Fitting an antibody Fv to the phosphohistidine phosphatase SixA

A largely polar protein surface is already well served by water, so a binder must replace the hydrogen bonds it displaces while covering what little hydrocarbon is available. That is the problem at this site on SixA from Cellvibrionaceae, where helices, loops and a strand present amides, hydroxyls, carboxylates and a histidine among prolines and small aliphatic side chains. All structures and outcomes here come from computation, not experiment.

Target sequence: MELFVLRHGHAEAEASSDSLRPLSATGAKEIAEIYSKCSDSLANVELILVSPYVRAQQTLSTLTDLSPHLQNVPQQTTTLLVPGASSMAIIDYLYTQATECSVGSILLVSHQPLVGTLVDSLCNLDPGCYRMGTAAMASIDADVVAAGCAELRWLRHP

Starting Fv: VH: QVQLVESGGGLVKPGGSLRLSCAASGFTFSDHLMSWVRQAPGKGLEWVGRIRKKATGATTDYAAPVKGRFTFSRDDSKNTLYLQMSSLKTEDTALYYCTTKSWTRTDYNQLRDYWGQGTLVTVSS VL: DIQMTQSPSSLSASVGDRVTITCRASQSVKKSLNWYQQKPGKAPKFLIYAASHLAGGVPSRFRGSGSGTDFTLTISSLQPEDFATYYCQQAFTDTDTFGQGTKVEIK

Predicted complex (target, then binder):
Amino acid sequence: MELFVLRHGHAEAEASSDSLRPLSATGAKEIAEIYSKCSDSLANVELILVSPYVRAQQTLSTLTDLSPHLQNVPQQTTTLLVPGASSMAIIDYLYTQATECSVGSILLVSHQPLVGTLVDSLCNLDPGCYRMGTAAMASIDADVVAAGCAELRWLRHP
Amino acid sequence: QVQLVESGGGLVKPGGSLRLSCAASGFTFSDHLMSWVRQAPGKGLEWVGRIRKKATGATTDYAAPVKGRFTFSRDDSKNTLYLQMSSLKTEDTALYYCTTKSWTRTDYNQLRDYWGQGTLVTVSS
Amino acid sequence: DIQMTQSPSSLSASVGDRVTITCRASQSVKKSLNWYQQKPGKAPKFLIYAASHLAGGVPSRFRGSGSGTDFTLTISSLQPEDFATYYCQQAFTDTDTFGQGTKVEIK
């Protein structure tokens, strides 16, 4: 399985709650920049998983607006990708998608600290070895979607 | 209820100009990429192009036969998509649809499309 | 631009038949292949996206498959309401393209 992990773009600091903080104009620009660096790699994506938080939803909407391919890739909104979610829970879900649904390439749109923990767990990396800034994209090659069983191909920033 | 209504079609001579409108309602127009598709009488579907939302710069893509002659624009305050046609040719004769796709928010993320009924453009001497 | 070629151009079948329509792209479009249904005098209706995923409200007798350059739409048990023209569309590049259409007629 090929896995892409995207942290949402820069978000406004103020909103009525954290989950409602919207993507900023800077965040939208960051997404355009990361897309220009990753568009060829994303051409194989078969499924998109996205956090219900507004900034993640708007990150995805900005990305799919730029990409003819991603506009028609199946999307699932899931609480498995909220900031405080368990990396083990999303790893188990990804395993099921790879094995039971034969999905070969997945894009995740999520938040810190989860995106960092997920990359570190899958790729057996030391915490803090790689920084996941806003709109950073990690590409992971996972023959088996399990902790310590994947390789980080690259990590790109806007 | 999502609704798309095209207008502005009619008879025009070759080399002429025409402006089509697509009025949208029942969804947040500013959040949607919009597309134009045409169908010549008795023929198949032909993609004309798209316009992205203003948040991503309202950038456009055009099919090769219309590039340089057709211009899309949008007015989000009026929930209206426009197609400005110039240097019209007989091969531009078609029923012109506006269309968009949307992910459902209340279902298991299903993709649906919405189409207008079309507006007929006839380019004839 | 990517050329999309459908086969056959038309076919006749009986209610209950299994119908298969093919679509070939001039170059790989991965899984970015949509199918549309159009009945006479009506706007097109979205059937399948991402080669194999049913659009909302589409009956389970419709199935899409394929990747790369070769795609199929299958109707497992043809119903009278399935009399229509079917179009494939690639959505992989910045310039979408439709196939020329396949007319399905009920015997």
């Amino acid at each position: 399985m090929e896995l892409f992990v995207l942290r949402h773009g820069h978000a406004e600091a103020e909103a009525s709650s954290d989950s409602l903080r919207p993507l900023s104009a800077t965040g939208a620009k960051e997404i355009a920049e990361i897309y220009s660096k990753c568009s060829d790699s994303l051409a194989n994506v078969e499924l998109i998983l996205v956090s219900p938080y507004v900034r993640a939803q708007q990150t995805l909407s900005t990305l799919t607006d730029l990409s003819p391919h991603l506009q028609n890739v199946p999307q699932q909104t899931t609480t498995l990708l909220v900031p405080g979610a368990s990396s083990m829970a999303i790893i188990d879900y990804l395993y099921t998608q790879a094995t039971e649904c034969s999905v070969g390439s997945i894009l995740l749109v999520s938040h810190q600290p989860l995106v960092g923990t997920l990359v570190d767990s899958l790729c057996n990396l030391d915490p803090g070895c790689y920084r996941m800034g806003t709109a950073a994209m990690a590409s992971i090659d996972a023959d088996v979607v399990a902790a310590g069983c994947a390789e980080l191909r690259w990590l790109r920033h806007p | 209820q999502v609704q798309l209504v095209e207008s502005g079609g009619g008879l025009v001579k070759p080399g002429g100009s025409l402006r089509l409108s697509c009025a949208a309602s029942g969804f947040t127009f500013s959040d949607h990429l919009m597309s134009w598709v045409r169908q010549a009488p008795g023929k198949g579907l032909e993609w004309v192009g798209r316009i992205r939302k203003k948040a991503t710069g309202a950038t456009t893509d055009y099919a090769a036969p219309v590039k340089g002659r057709f211009t899309f624009s949008r007015d989000d305050s009026k929930n209206t998509l426009y197609l400005q046609m110039s240097s019209l040719k007989t091969e531009d004769t078609a029923l012109y649809y506006c269309t968009t796709k949307s992910w459902t928010r209340t279902d298991y993320n299903q993709l649906r499309d919405y189409w207008g009924q079309g507006t007929l453009v006839t380019v004839s001497s | 631009d990517i050329q999309m070629t459908q086969s056959p151009s038309s076919l006749s079948a009986s209610v209950g038949d299994r119908v298969t329509i093919t679509c070939r792209a001039s170059q790989s479009v991965k899984k970015s292949l949509n199918w549309y249904q159009q009945k006479p005098g009506k706007a097109p209706k979205f059937l399948i996206y991402a080669a194999s995923h049913l659009a909302g409200g589409v009956p389970s007798r419709f199935r899409g498959s394929g990747s790369g350059t070769d795609f199929t739409l299958t109707i497992s048990s043809l119903q009278p309401e399935d009399f229509a023209t079917y179009y494939c569309q690639q959505a992989f590049t910045d310039t979408d393209t439709f196939g020329q259409g396949t007319k399905v007629e009920i015997k």

Numbering runs sequentially along each chain, not by an antibody convention. H: and L: mark the binder's heavy and light chains; unprefixed residues belong to the target. Each variant is built on, and compared with, the running best, initially the starting Fv.

How would you rate L:Ser32→Gly, in CDR-L1, as a change to binding? Prediction: harmful, most likely. The serine hydrogen-bonds to His69, whereas glycine has no side chain and keeps no stable contact with the target. Losing the hydroxyl probably explains the cost, and serine stays.

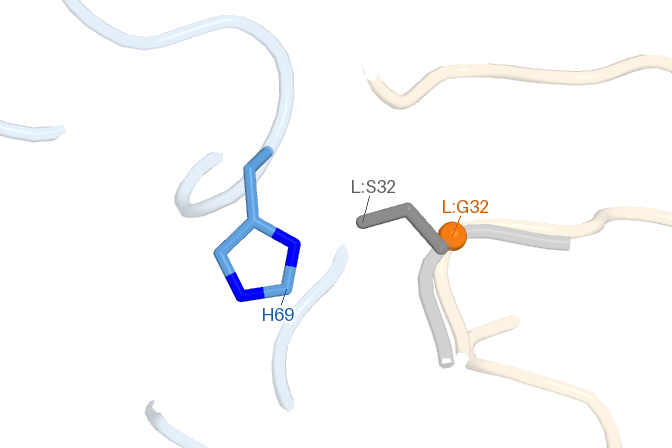
L:Ser32→Gly beside His69, with the old side chain in gray, the new in orange and target residues in blue. Here and below, any dashes link polar atoms that lie close in one sampled model; the discussion ignores those that don't recur across predictions.

Does H:Ala55→Val, in CDR-H2, improve binding, or is it a liability? Prediction: neither; it is about neutral. Alanine only grazes Ala28, and the larger valine does no more. The position seems too peripheral for this extra bulk to matter, and the running best is unchanged.

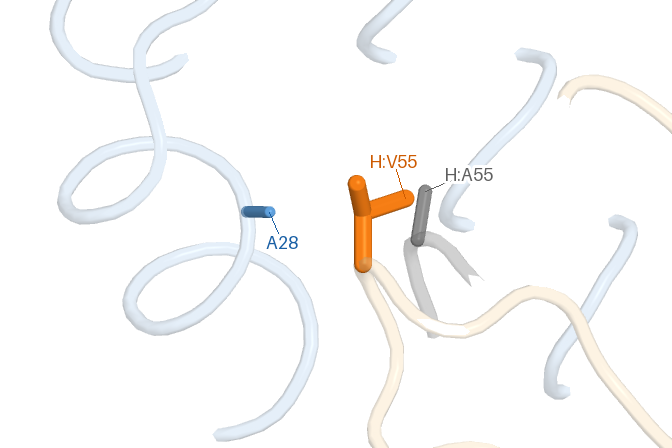
H:Ala55→Val beside Ala28.

Does the CDR-L3 variant L:Phe92→Lys show enhanced affinity over the running best? Prediction: no, greatly diminished. Phenylalanine rests against Ala43, while the lysine variant cannot be placed reliably on the target. A methyl group offers nothing to a charged amine, which may be the trouble. The substitution is dropped.

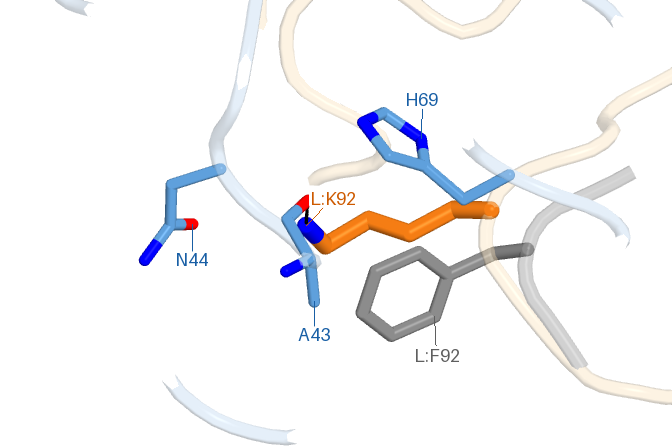
L:Phe92→Lys with Ala43, Asn44 and His69.

Does H:Asn109→Ser/H:Leu111→Ile/L:Ser32→Gly weaken or strengthen association with the target? Prediction: it weakens it severely. Beforehand, H:Asn109 lies against Gln75, H:Leu111 brushes Gln71 and Asn72, and L:Ser32 bonds to His69; afterward, no dependable binding arrangement emerges. The glycine alone was less damaging, so the CDR-H3 substitutions probably add to the harm, though their shares cannot be separated. None is kept.

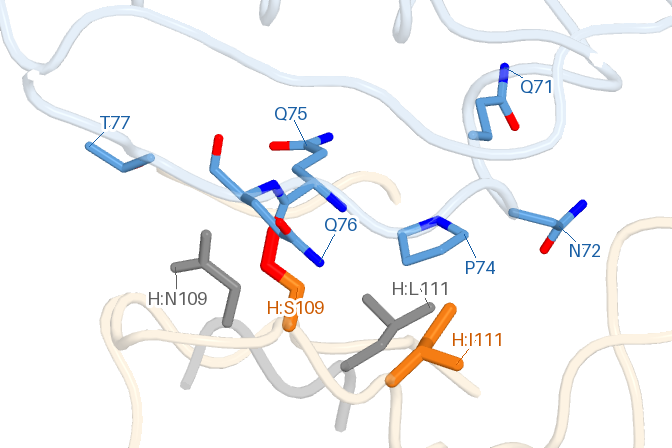
The H:Asn109→Ser and H:Leu111→Ile substitutions with Gln71, Asn72 and Pro74 through Thr77.

Might H:Thr56→Val, in CDR-H2, make this a weaker binder? Prediction: yes, a weaker binder. Threonine sits against Thr62 and Asp65 and hydrogen-bonds to the latter. Valine has nearly the same shape but no hydroxyl, and it contacts Leu66 instead, while H:Lys53 picks up Thr62. The new packing apparently cannot repay the lost bond to the carboxylate, so threonine stays.

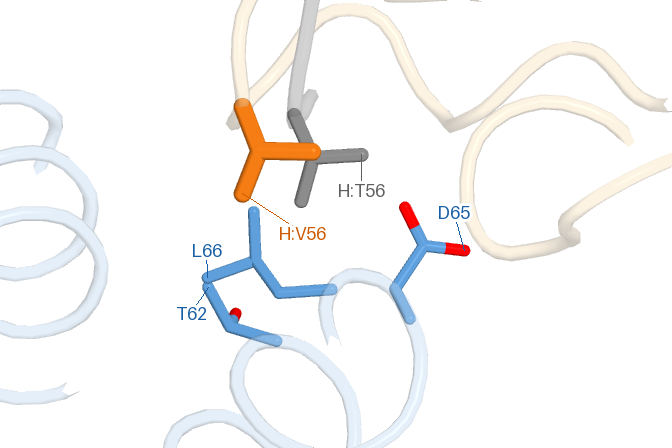
H:Thr56→Val with Thr62, Asp65 and Leu66.

How would you rate L:Ser32→Met? Prediction: harmful, most likely. Methionine reaches Val73 but gives up the hydrogen bond to His69, and L:Phe92 loses its contact with Ala43. Both a smaller and a larger replacement have now fared worse, suggesting that the small hydrogen-bonding side chain is what counts. Serine is retained.

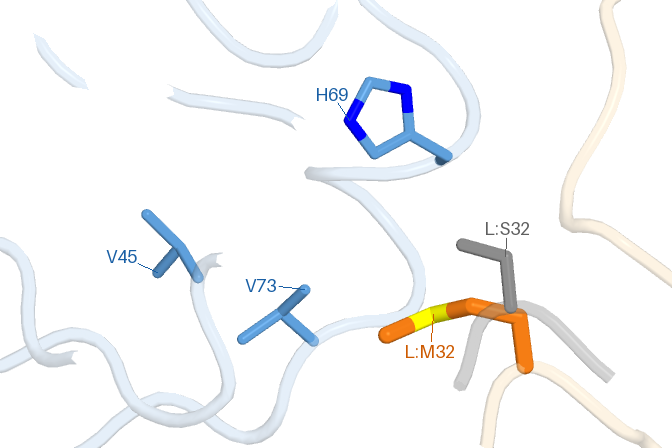
L:Ser32→Met with Val45, His69 and Val73.

Does L:Phe92→Leu improve binding, or is it a liability? Prediction: it improves binding. The contact moves from Ala43 under phenylalanine to His69 under leucine. A compact, branched hydrocarbon may fit the imidazole better, while remaining uncharged as lysine did not. This variant becomes the running best.

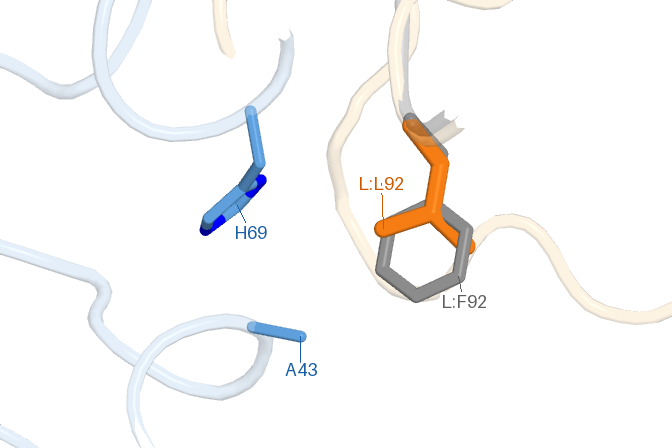
L:Phe92→Leu with Ala43 and His69.

Does H:Leu33→Ile/H:Lys53→His/H:Asn109→Asp show enhanced affinity over the running best? Prediction: no, greatly diminished. There are local gains: isoleucine in CDR-H1 presses on Asp65 and Gln71, which leucine only skimmed, aspartate turns a glancing contact into hydrogen bonds with Thr77, and H:Arg105 bonds to Gln75. But histidine lacks lysine's hydrogen bond to Ser61, H:Arg52 loses its bond to the Leu66 backbone, H:Thr56 no longer packs against Asp65, and H:Leu111 leaves Asn72. The disturbance around Asp65 plausibly outweighs the gains, although no single substitution can be blamed. All are discarded.

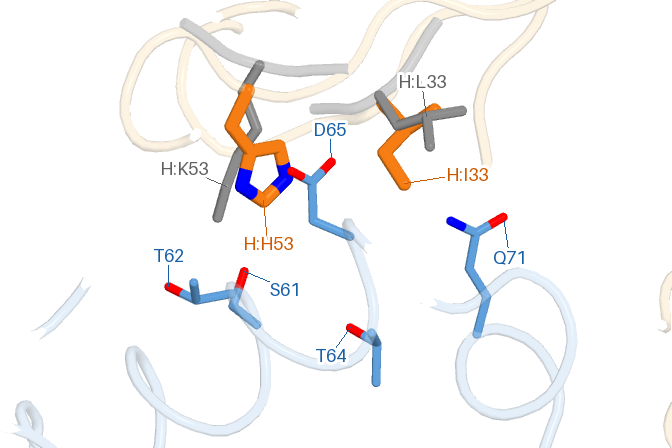
The H:Lys53→His and H:Leu33→Ile substitutions with Ser61, Thr62, Thr64, Asp65 and Gln71.

Does H:Arg52→Tyr, in CDR-H2, weaken or strengthen the association? Prediction: it weakens it severely. Arginine lies against Asp65 and hydrogen-bonds to the backbone of Asp65 and Leu66; with tyrosine, no credible complex is found. A rigid phenol probably cannot stand in for a flexible, positive guanidinium that donates to several backbone carbonyls at once. Arginine stays.

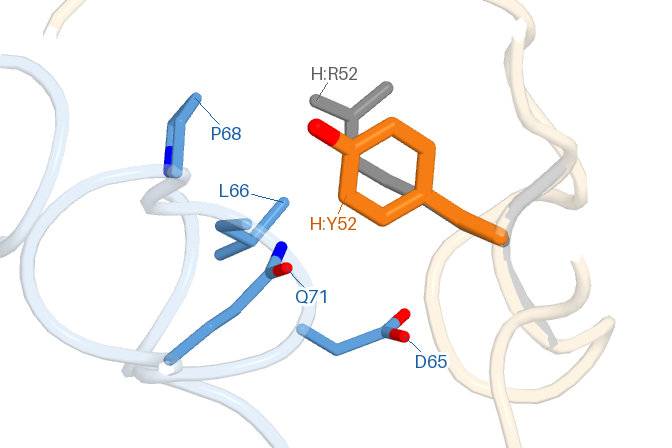
H:Arg52→Tyr, overlaid on the earlier design's pose, with Asp65, Leu66, Pro68 and Gln71.

Might H:Lys53→His, on its own, make this a weaker binder? Prediction: yes, weaker. Lysine hydrogen-bonds to Ser61, lies against Asp65 and bonds to that aspartate through its own backbone. Histidine still touches Asp65 and bonds to it by its side chain, but the Ser61 and backbone bonds disappear. New packing of H:Arg52 on Leu66 and H:Asn109 on Gln75 does not compensate. Lysine's reach, and perhaps its charge near the carboxylate, seem to suit this spot, and it stays.

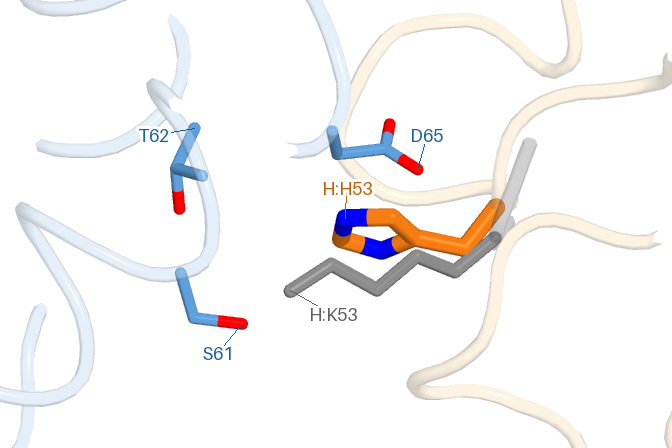
H:Lys53→His with Ser61, Thr62 and Asp65.

How would you rate L:Asp96→Trp, in CDR-L3? Prediction: beneficial, most likely. Aspartate has no lasting contact with the target, whereas tryptophan settles against Pro68 and Gln71. Proline rings pair well with aromatic faces, and the broad indole probably covers surface that the short carboxylate left unused. The running best now carries both L:Leu92 and L:Trp96.

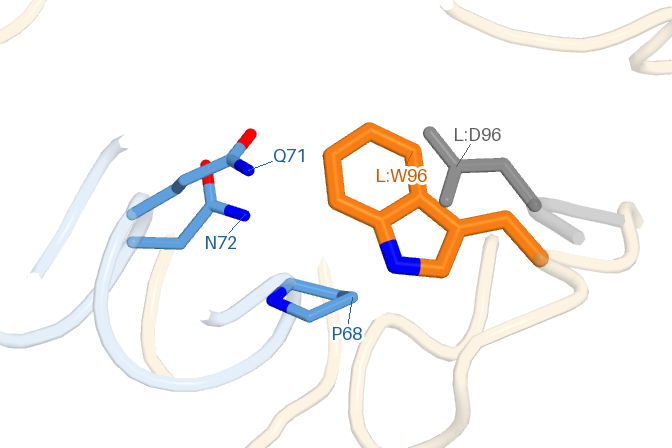
L:Asp96→Trp with Pro68, Gln71 and Asn72.

With that tryptophan in place, does H:Lys53→His improve binding, or is it a liability? Prediction: it is a serious liability. This time histidine bonds to Asp65 through both backbone and side chain, yet the Ser61 bond is again missing and H:Leu111 slips off Asn72. Every histidine variant here lacks the Ser61 bond, making it a likely factor, though the contacts do not clearly explain the larger penalty. Lysine is kept.

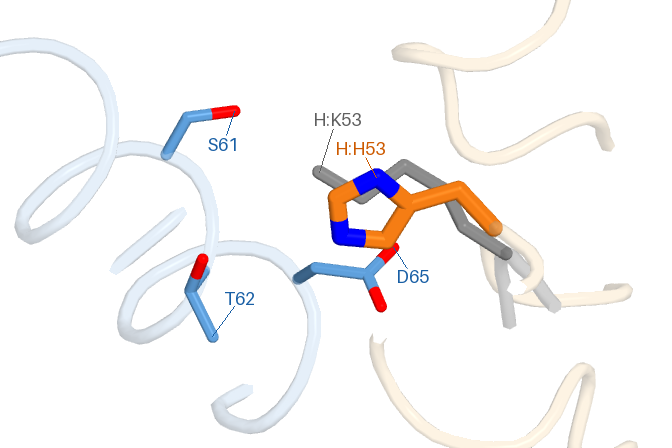
H:Lys53→His in the L:Trp96 background, with Ser61, Thr62 and Asp65.

Does L:Trp96→His show enhanced affinity over the running best? Prediction: no, greatly diminished. Tryptophan covers Pro68 and Gln71, but the histidine variant finds no trustworthy position on the target. Aromatic character alone appears insufficient when the ring is smaller and more polar. Tryptophan stays.

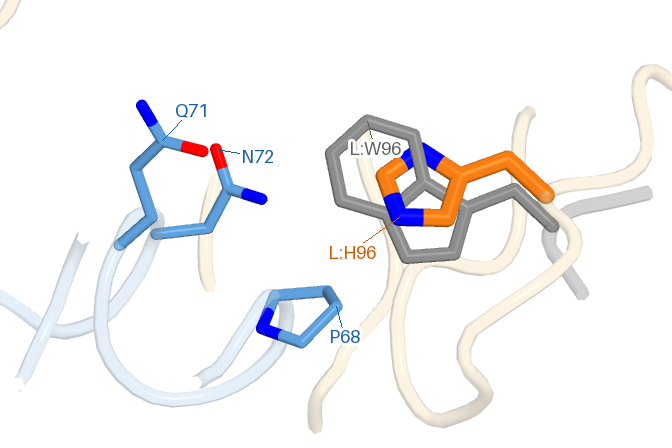
L:Trp96→His with Pro68, Gln71 and Asn72.

Does L:Trp96→Leu weaken or strengthen the association? Prediction: it weakens it severely. The indole's packing on Pro68 and Gln71 again gives way to an uncertain complex, so hydrophobicity alone does not seem enough either. Size and flatness probably both matter, although this leaves unexplained why the earlier aspartate allowed a defined complex. The leucine is dropped.

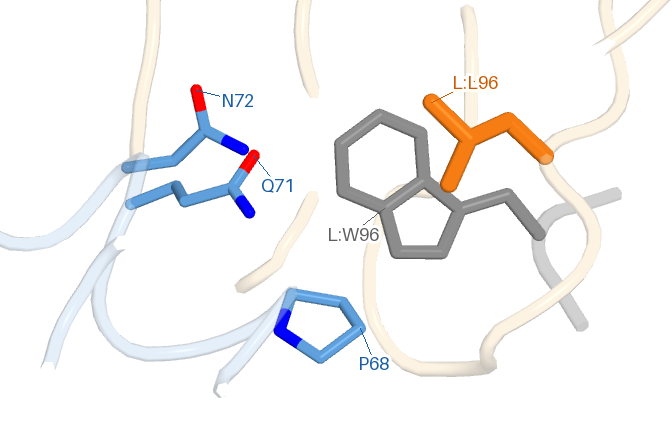
L:Trp96→Leu with Pro68, Gln71 and Asn72.

Might L:Asn34→Phe/L:Ala50→Pro/L:Thr93→Met make this a weaker binder? Prediction: yes, much weaker. Phenylalanine in CDR-L1 presses on His69 and Asn72, where asparagine merely brushed Asn72. Proline keeps alanine's contact with Pro74, and methionine, like threonine, hardly reaches Pro68. The Fv shifts, however: H:Arg50 leaves Pro68, H:Arg52 loses its bond to the Leu66 backbone, and H:Lys53 loses its backbone bond to Asp65. Added light-chain bulk may lever the heavy chain away, but the responsible substitution is not isolated. None is carried forward.

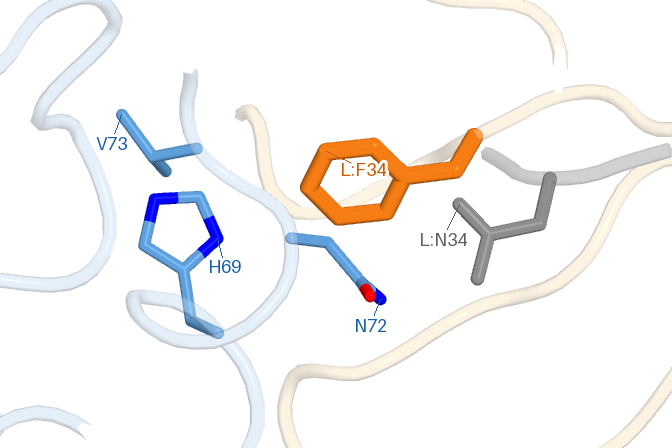
The L:Asn34→Phe substitution with His69, Asn72 and Val73.

How would you rate H:Ala55→Leu/H:Asn109→Ile/L:Leu92→Phe? Prediction: very harmful, most likely. H:Leu55 makes real contact with Ala28, which alanine only grazed, and H:Ile109 trades asparagine's contact with Gln75 for Gln76 and Thr77. Meanwhile L:Phe92 only skims Ala43 and His69, giving up leucine's close fit to the latter, and L:Trp96 loses Gln71. Undoing an earlier gain probably contributes, though the heavy-chain substitutions may too. The running best stands.

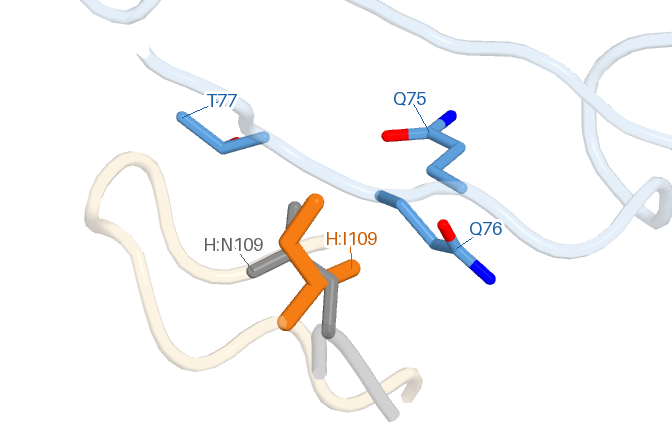
The H:Asn109→Ile substitution with Gln75, Gln76 and Thr77.

Does H:Tyr108→Arg/H:Asp113→Glu/L:His53→Tyr improve binding, or is it a liability? Prediction: it improves binding. In CDR-H3, arginine gives up tyrosine's contact with Gln76, and neither the old nor the new acid at H:113 engages the target. In CDR-L2, tyrosine lies on Pro74 as histidine did. Elsewhere, H:Lys101 gains a hydrogen bond to Asn72 as H:Leu111 leaves it. The larger ring may cover the proline better, or CDR-H3 may settle differently; the credit cannot be assigned. All three are kept.

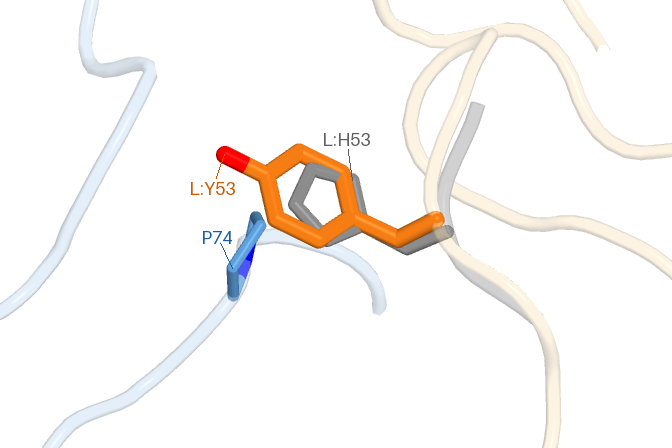
The L:His53→Tyr substitution beside Pro74.

That variant is the best overall, combining H:Tyr108→Arg/H:Asp113→Glu/L:His53→Tyr/L:Phe92→Leu/L:Asp96→Trp. It is predicted to bind far better than the starting Fv, with a confidently modelled interface.

Final Fv: VH: QVQLVESGGGLVKPGGSLRLSCAASGFTFSDHLMSWVRQAPGKGLEWVGRIRKKATGATTDYAAPVKGRFTFSRDDSKNTLYLQMSSLKTEDTALYYCTTKSWTRTDRNQLREYWGQGTLVTVSS VL: DIQMTQSPSSLSASVGDRVTITCRASQSVKKSLNWYQQKPGKAPKFLIYAASYLAGGVPSRFRGSGSGTDFTLTISSLQPEDFATYYCQQALTDTWTFGQGTKVEIK

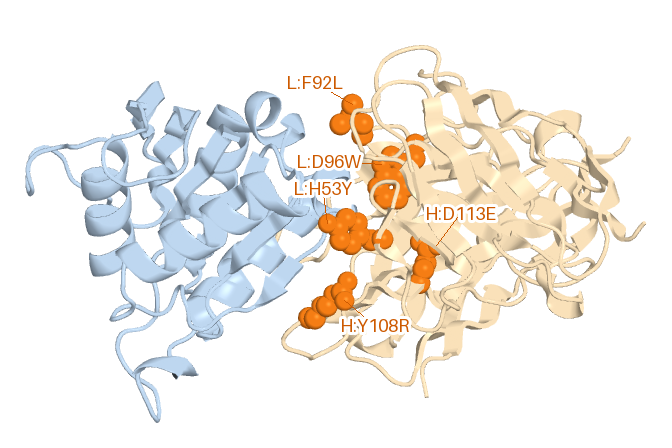
The final complex, with the target in pale blue, the binder in pale orange and side chains that differ from the start as orange spheres.

What does this target want from a binder? Around Ser61, Asp65 and Leu66, the predictions favor hydrogen-bond donors from CDR-H2: arginine at H:52 for the target backbone, a long lysine at H:53 for Ser61, and a threonine hydroxyl at H:56 for the carboxylate. At His69 they favor a small hydroxyl at L:32 and a compact hydrocarbon, leucine, at L:92. Over Pro68 and Gln71 they favor the full indole of tryptophan at L:96.

The final model also surrounds Pro74 with H:Trp103, L:Tyr49, L:Ala50 and L:Tyr53, sets H:Arg50 against Pro68, hydrogen-bonds H:Lys101 to Asn72 and L:Lys30 to Asn44, and forms a salt bridge between L:Lys31 and Glu46. None of these positions was varied alone, so their individual worth is less certain.

The predictions argue against rings at H:52 and H:53, removing the hydroxyls at H:56 and L:32, lysine at L:92, and histidine or leucine at L:96. They also discourage buying new contacts at the expense of those around Asp65, His69 and Gln71: several variants touch the target in new places and are still predicted to bind less well.